# Mutating a helical minibinder against a DUF952 protein

A tryptophan on a short helix was the most distinctive residue of this site, flanked by aliphatic side chains and, farther along, several acidic ones. It belonged to a DUF952 domain-containing protein from Bacteroidota, and the binder facing it was a 63-residue design with two helices.

Target sequence: MDKNIIFHITTAKDWQNALKKGRYSAASLDSEGFIHSSTAEQVTDTANRFFSGQKDLVLLCIDASAIRAPLKYEAPLNHHHANPKETGLYPHIYGVIHLDEVVEVLNFPHDEDELFRLDNIKGITKHL

Starting binder: QSAARRLLRFIRRLIKRVRRAGGGSPYARRILDILYQLFPIVMVAATKEMMEEAKKKKKKKQQ

Predicted starting complex, target first:
Amino acid sequence: MDKNIIFHITTAKDWQNALKKGRYSAASLDSEGFIHSSTAEQVTDTANRFFSGQKDLVLLCIDASAIRAPLKYEAPLNHHHANPKETGLYPHIYGVIHLDEVVEVLNFPHDEDELFRLDNIKGITKHL
Amino acid sequence: QSAARRLLRFIRRLIKRVRRAGGGSPYARRILDILYQLFPIVMVAATKEMMEEAKKKKKKKQQ
Repeated sequence: MDKNIIFHITTAKDWQNALKKGRYSAASLDSEGFIHSSTAEQVTDTANRFFSGQKDLVLLCIDASAIRAPLKYEAPLNHHHANPKETGLYPHIYGVIHLDEVVEVLNFPHDEDELFRLDNIKGITKHL
Repeated sequence: QSAARRLLRFIRRLIKRVRRAGGGSPYARRILDILYQLFPIVMVAATKEMMEEAKKKKKKKQQ
């Protein structure tokens, strides 16, 4: 079975608000036109580059095959800030995420002294 | 693995099956309405459990 899971990092507060509204949106949908997401291979680096030091983060594990919005794999928009070794395409979700498209919500394993860990992400995709 | 997470996966699977098999029939739509009402309730429970586990881990690490 194809287990095409992509990941979106957000706060627990924002996710709880989405549960009340019945769908999830991010500020980037308004400002950039899409919601940022990552593959399993990309998500740890994304967290450490852009979310370092932030607390109460959750990881939305999203079934890419079930997303209603257009999904495009594209290069990062801000290339002059990109890691020079970064060559992958990132999944961009051009619309809101409906709750039934989220297959799992995880505490993103992070403490104030350590980096995010990839091993927890691989274990999750294996079970999905 | 919590009971809420198991139930969440079951509801998601059932939604997929009903959407695939139902073809838009009124019967399938009624079932989907019920499942869509249940899904956020179970997701709230699963989210709360995950957050409580995170608090326990954070507390333990600070000791």

Every structure and binding outcome here came from computation, and nothing was measured.

At the start, binder helix 1 presented basic side chains to target D63 and E104, while helix 2 lay across target W15, L19 and a neighboring strand. Each mutant was made from the incumbent, the best design so far, and all mutations were in the binder.

## R19->Y + M43->V + T47->I

This mutant came out behind the starting design in the prediction. M43 had rested against target W15, L19, V102 and V105, and T47 had hydrogen-bonded to W15, whereas R19 had no steady partner. The mutant could not be placed reliably, but valine's shorter reach and isoleucine's lack of a hydroxyl were plausible costs.

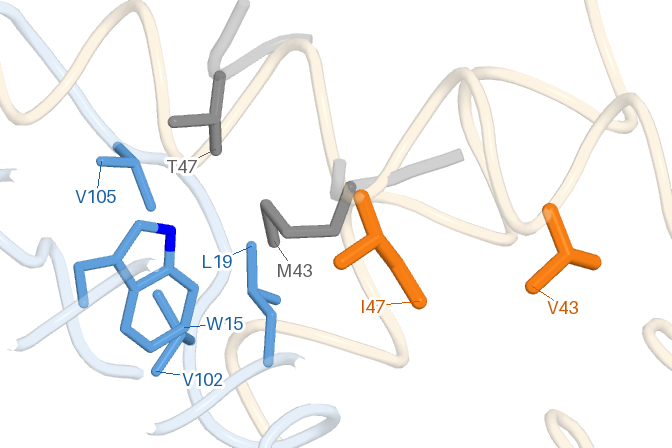
M43->V + T47->I overlaid on the earlier pose near target W15 and L19, with old side chains gray, new ones orange and target residues blue. Here and below, any dashes link polar atoms that lie close in one sampled model; the text goes by what most predictions agree on, which may be fewer bonds.

## R5->M + Y36->W

The pair was computed to be unfavorable. R5 had formed a salt bridge with target E104, and Y36 had leaned on target D100. The new contacts were uncertain, though methionine offered no charge for that bridge and tryptophan may have needed more room.

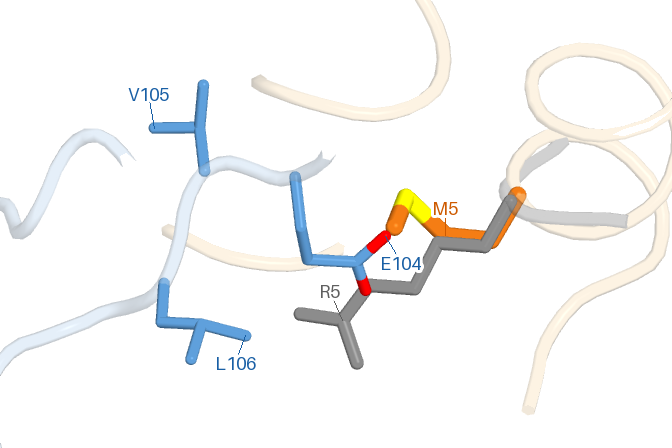
R5->M overlaid on the earlier pose, beside target E104, V105 and L106.

## L8->F + Y36->L + A54->P

These mutations gave a predicted loss. L8 had grazed target V103, while Y36 and A54 had touched target D100 and N107, respectively. No dependable pose emerged. Proline, which lacks the backbone NH needed within a helix, may have distorted helix 2.

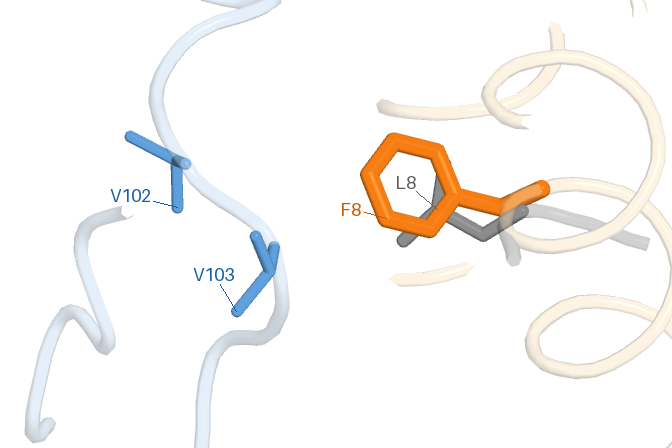
L8->F with target V102 and V103.

## I31->L + K57->E

This mutant came out ahead in the prediction and became the incumbent. Neither helix 2 position had a steady target contact before or after, so the contacts did not explain the gain. Leucine's helix preference, or an acidic residue in a lysine-rich stretch, might have steadied the binder itself.

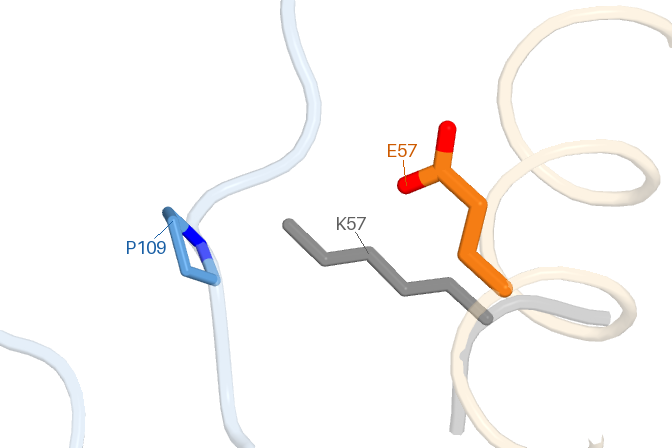
K57->E with target P109.

## R9->Y + V44->E + M51->S

The result was a large predicted loss. R9 had paired with target E104, V44 had touched target L19, and M51 had covered target A12 and Q16. The mutant's placement was unresolved. Putting a carboxylate beside leucine may have hurt, as may giving up a salt bridge and methionine's packing.

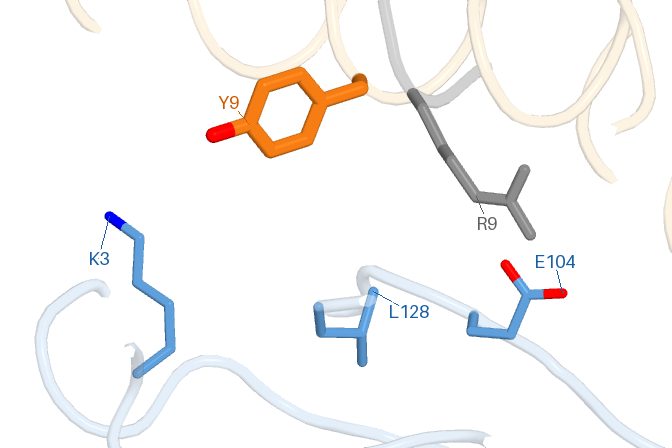
R9->Y with target K3, E104 and L128.

## R12->N + F39->S + M51->L

This mutant was expected to be a weaker binder than the incumbent. R12 had formed a salt bridge with target D63 and touched V103, F39 had lain against target L99 and D100, and M51 had met target A12 and Q16. Two large side chains shrank together, but without a trustworthy pose no single cause stood out.

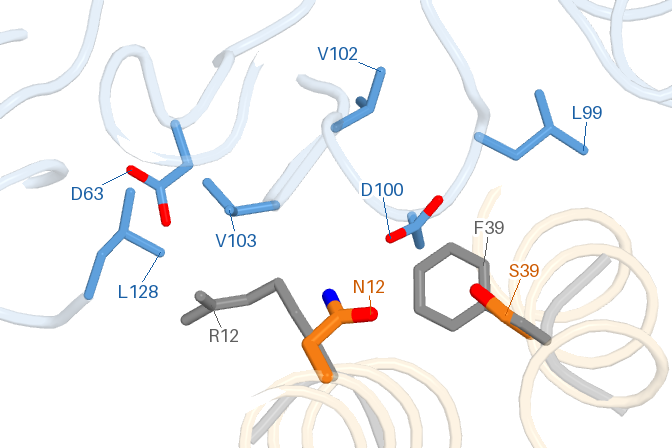
R12->N + F39->S overlaid on the earlier pose, near target D63, L99, D100 and V103.

## R5->I + M43->I

The prediction put this pair far behind. R5 had supplied a charge to target E104, and M43 had reached the hydrophobic patch around target W15. The new contacts could not be assigned. Isoleucine, like valine earlier, kept position 43 nonpolar but branched near the backbone, suggesting that shape mattered.

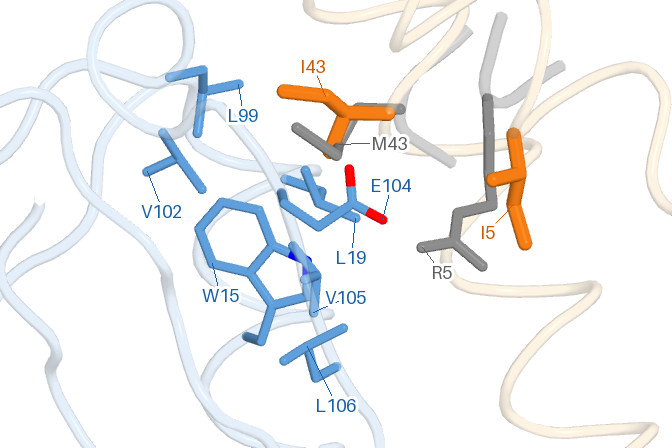
M43->I + R5->I with target W15, L19, V102 and E104.

## K16->R + Y36->R + F39->S

Together these were computed to be unfavorable. K16 had paired with target D63, and both aromatic rings had rested on target D100, with F39 also reaching L99. The binding geometry was left uncertain. Since position 16 kept its charge, removing both rings seemed the likelier cost.

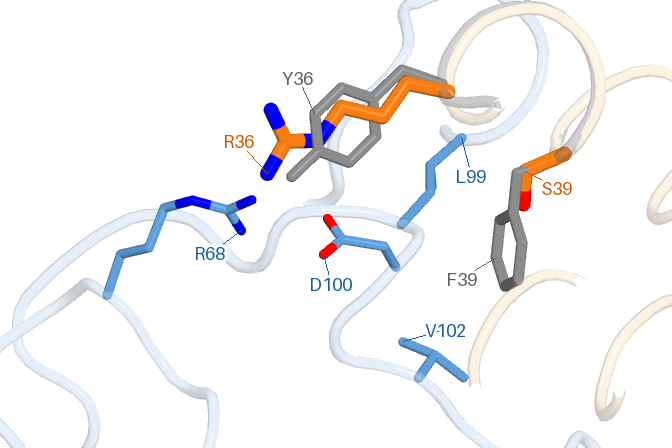
Y36->R + F39->S overlaid on the earlier pose, near target R68, L99 and D100.

## I11->T + F39->N + Q62->N

This combination brought a predicted gain and was carried forward. N39 gave up phenylalanine's contact with target L99, stayed against D100 and added a hydrogen bond to its backbone. Positions 11 and 62 had no steady target contacts in either form.

Elsewhere, binder R5 and R9 lost their salt bridges to target E104, and M43 lost touch with target V105. An amide able to engage the backbone may have outweighed those losses, although F39->N was never tested alone.

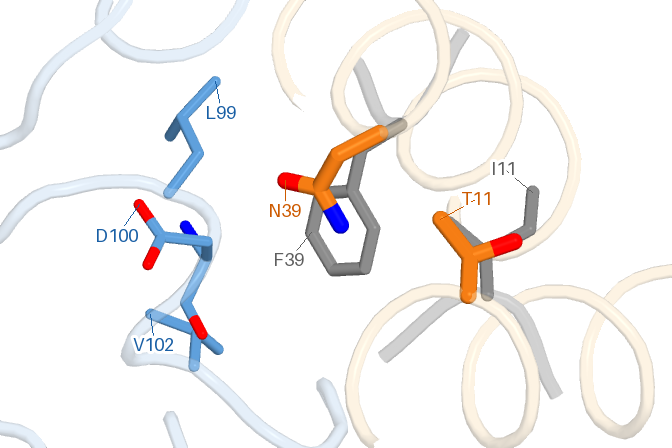
F39->N + I11->T with target L99, D100 and V102.

## L8->Y + R12->N + K16->Q

Against the new incumbent, this mutant fell far behind in the prediction. R12 and K16 had both paired with target D63, and R12 had also engaged target D100 and V103, which L8 only brushed. No reliable pose was found. Leaving D63 without either positive partner, or crowding position 8, could have been responsible.

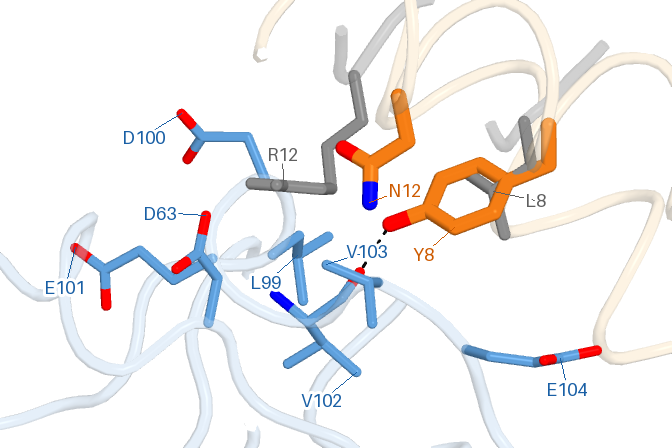
R12->N + L8->Y with target D63, D100, V103 and E104.

## R12->A + V44->I + A46->V

This mutant was expected to be a much stronger binder and became the incumbent. A12 surrendered arginine's salt bridge to target D63 and its hydrogen bond to the D100 backbone, and only skimmed D100 and V103. I44 touched target L19 more lightly than valine had, and V46 newly grazed target E104.

The added interactions lay mostly elsewhere. Binder R5 settled against target E104, regained that salt bridge and hydrogen-bonded to the backbone of target V105, while Y36 left target D100. A smaller residue at 12 may have let the helices reseat, but the three mutations shared the credit. R12's contacts had evidently been dispensable in this setting.

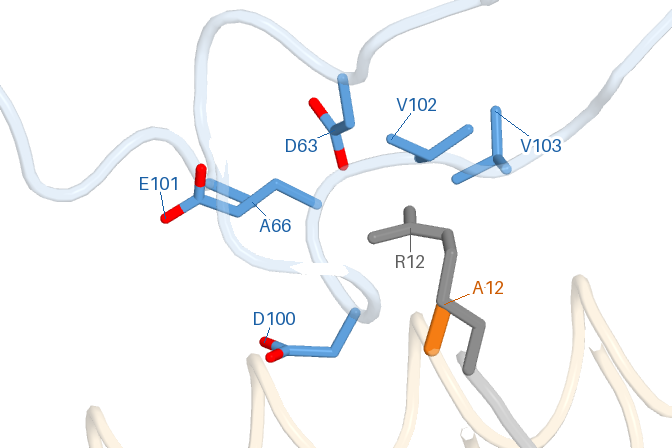
R12->A with target D63, A66, D100 and V103.

## R9->K + M50->R + K58->R

The trio was computed to be strongly unfavorable. M50 had nestled among target V58, V105, L106 and N107, with a backbone hydrogen bond to N107. R9 and K58 had paired with target E104 and D56, respectively. The new arrangement was unclear, but those two stayed basic, making a charge in the largely nonpolar site of M50 the main suspect.

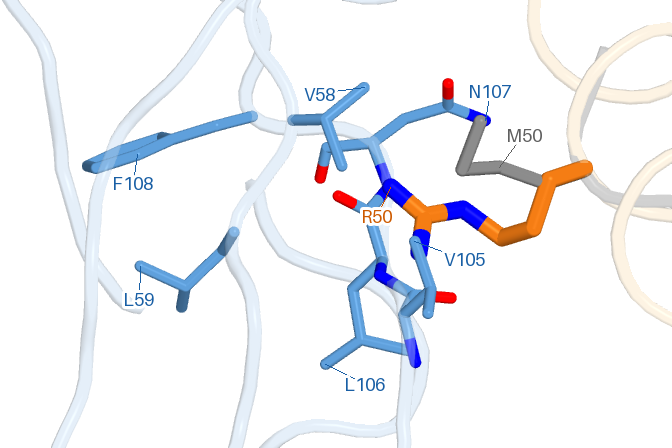
M50->R overlaid on the earlier pose, among target V58, V105, L106 and N107.

## K16->Y + M51->R + K61->S

A large predicted loss followed these mutations. K16 had formed a salt bridge with target D63, hydrogen-bonded to S65 and touched A66. M51 had rested on target Q16, and K61 had scarcely reached target H110. The mutant had no convincing placement; with R12 already gone, losing the remaining positive partner of D63 may have been costly.

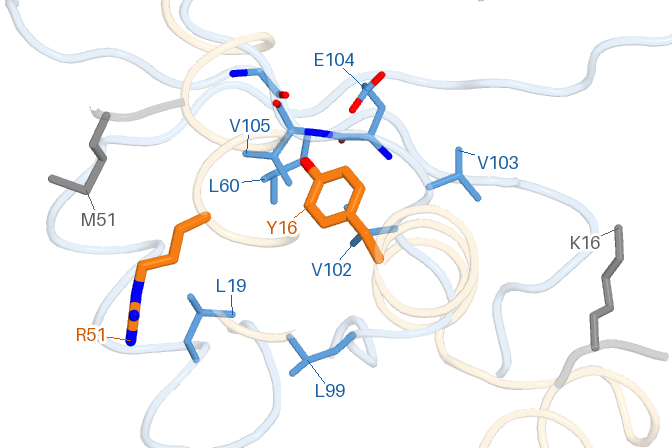
M51->R + K16->Y overlaid on the earlier pose, with target L19, L99, V103 and V105.

## M51->Y + A54->T

This pair came out far behind in the prediction. M51 had contacted target Q16, while A54 had lain just within reach of target N107. Both replacements were bulkier and might have held helix 2 off the surface, though the modelled pose was too uncertain to show it.

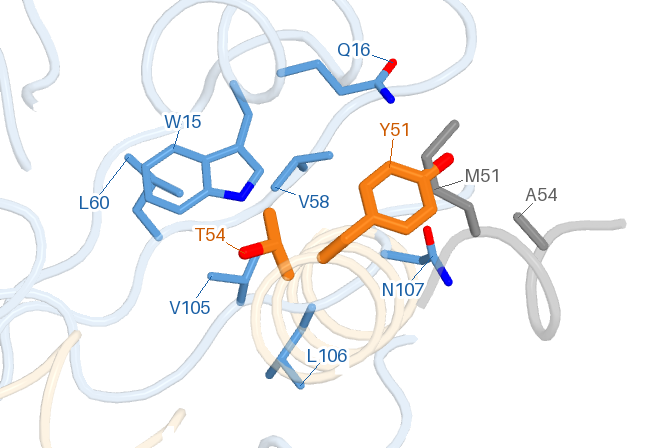
M51->Y + A54->T overlaid on the earlier pose, near target W15, Q16 and N107.

## R5->K + I15->A + A54->V

The mutant was expected to be a much weaker binder. R5 had engaged both target E104 and the V105 backbone, I15 had leaned on target D100, and A54 had brushed target N107. The new contacts were unknown. Lysine kept the charge but perhaps could not match arginine's spread of hydrogen-bond donors; lost packing at 15 or branching at 54 could also have contributed.

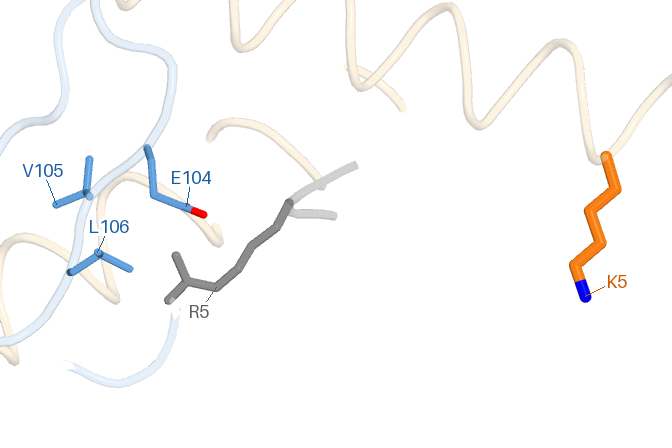
R5->K overlaid on the earlier pose, beside target E104, V105 and L106.

## R5->S + L8->K + R9->K

These helix 1 mutations were computed to be highly unfavorable. Both arginines had paired with target E104, R9 had also lain against target V103 and K126, and L8 had skimmed target V102 through E104. No firm pose resulted. Serine was probably too short to replace R5, and the lysines apparently did not compensate.

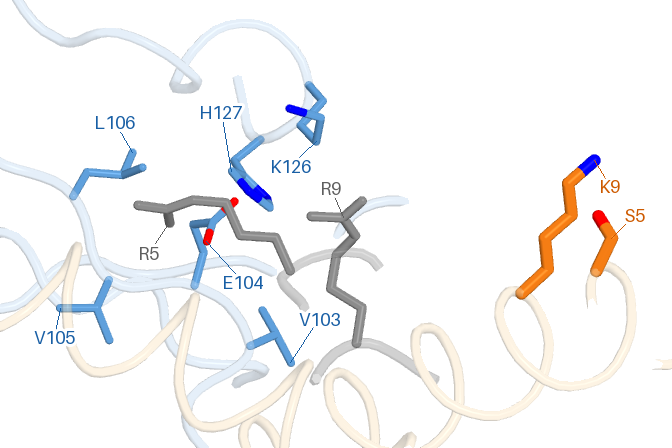
R9->K + R5->S overlaid on the earlier pose, near target V103, E104, V105 and K126.

## R9->N + M43->F + M51->F

The predicted loss for this mutant was large. R9 had bridged to target E104, M43 had fitted against target W15, L19 and V102, and M51 had met target Q16. Its own contacts could not be trusted, but asparagine removed a charge, and rigid rings may have fitted poorly where flexible methionines had lain.

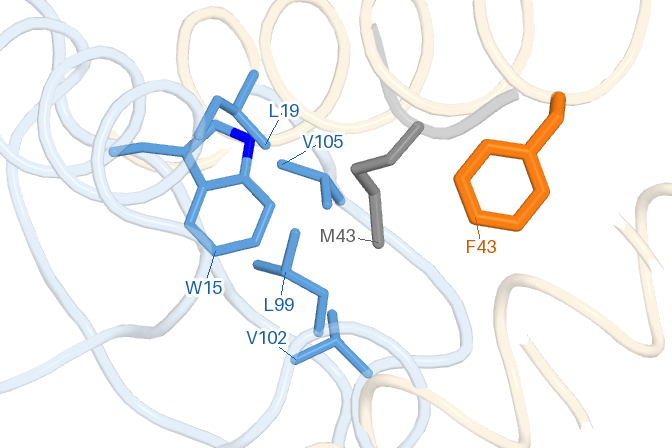
M43->F overlaid on the earlier pose, among target W15, L19 and V102.

## The resulting design and what the target favored

The best design carried I31->L + K57->E, then I11->T + F39->N + Q62->N, then R12->A + V44->I + A46->V. It came out far ahead of the start in the prediction, with a confidently modelled interface.

Final binder: QSAARRLLRFTARLIKRVRRAGGGSPYARRLLDILYQLNPIVMIAVTKEMMEEAKKEKKKKNQ

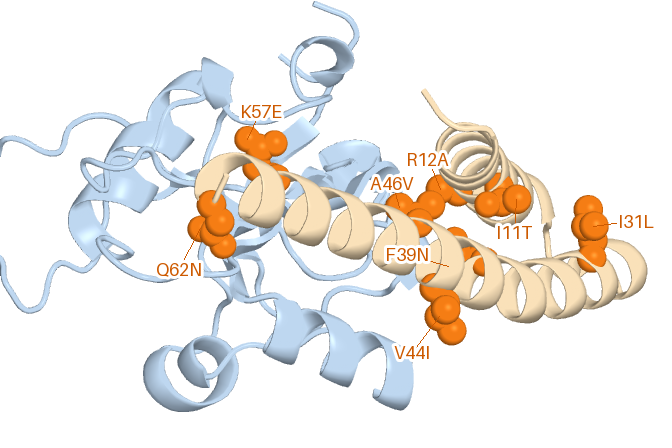
The whole final complex, with the target pale blue, the binder pale orange and side chains that differ from the start as orange spheres.

On binder helix 1, the predictions favored arginines at 5 and 9 facing target E104, and lysine at 16 facing target D63 and S65. I15 supplied packing against target D100, and alanine sufficed at 12. Placement of charges seemed to matter more than their number, since two predicted gains came despite lost salt bridges.

On binder helix 2, they favored asparagine at 39 for the target D100 backbone and threonine at 47 for a hydrogen bond to target W15. Flexible methionines suited 43, beside target W15 and L19; 50, against target V58 and V105 through N107; and 51, on target Q16. Around these, binder Y36, P40 and K58 met target R68, L99 and D56, respectively.

The predictions disfavored mutants with branched or aromatic residues at 43, charges at 44 or 50, or replacements for R5, R9, K16, Y36, M51 or the small A54. Because mutations always came in groups, each of these preferences remained an inference.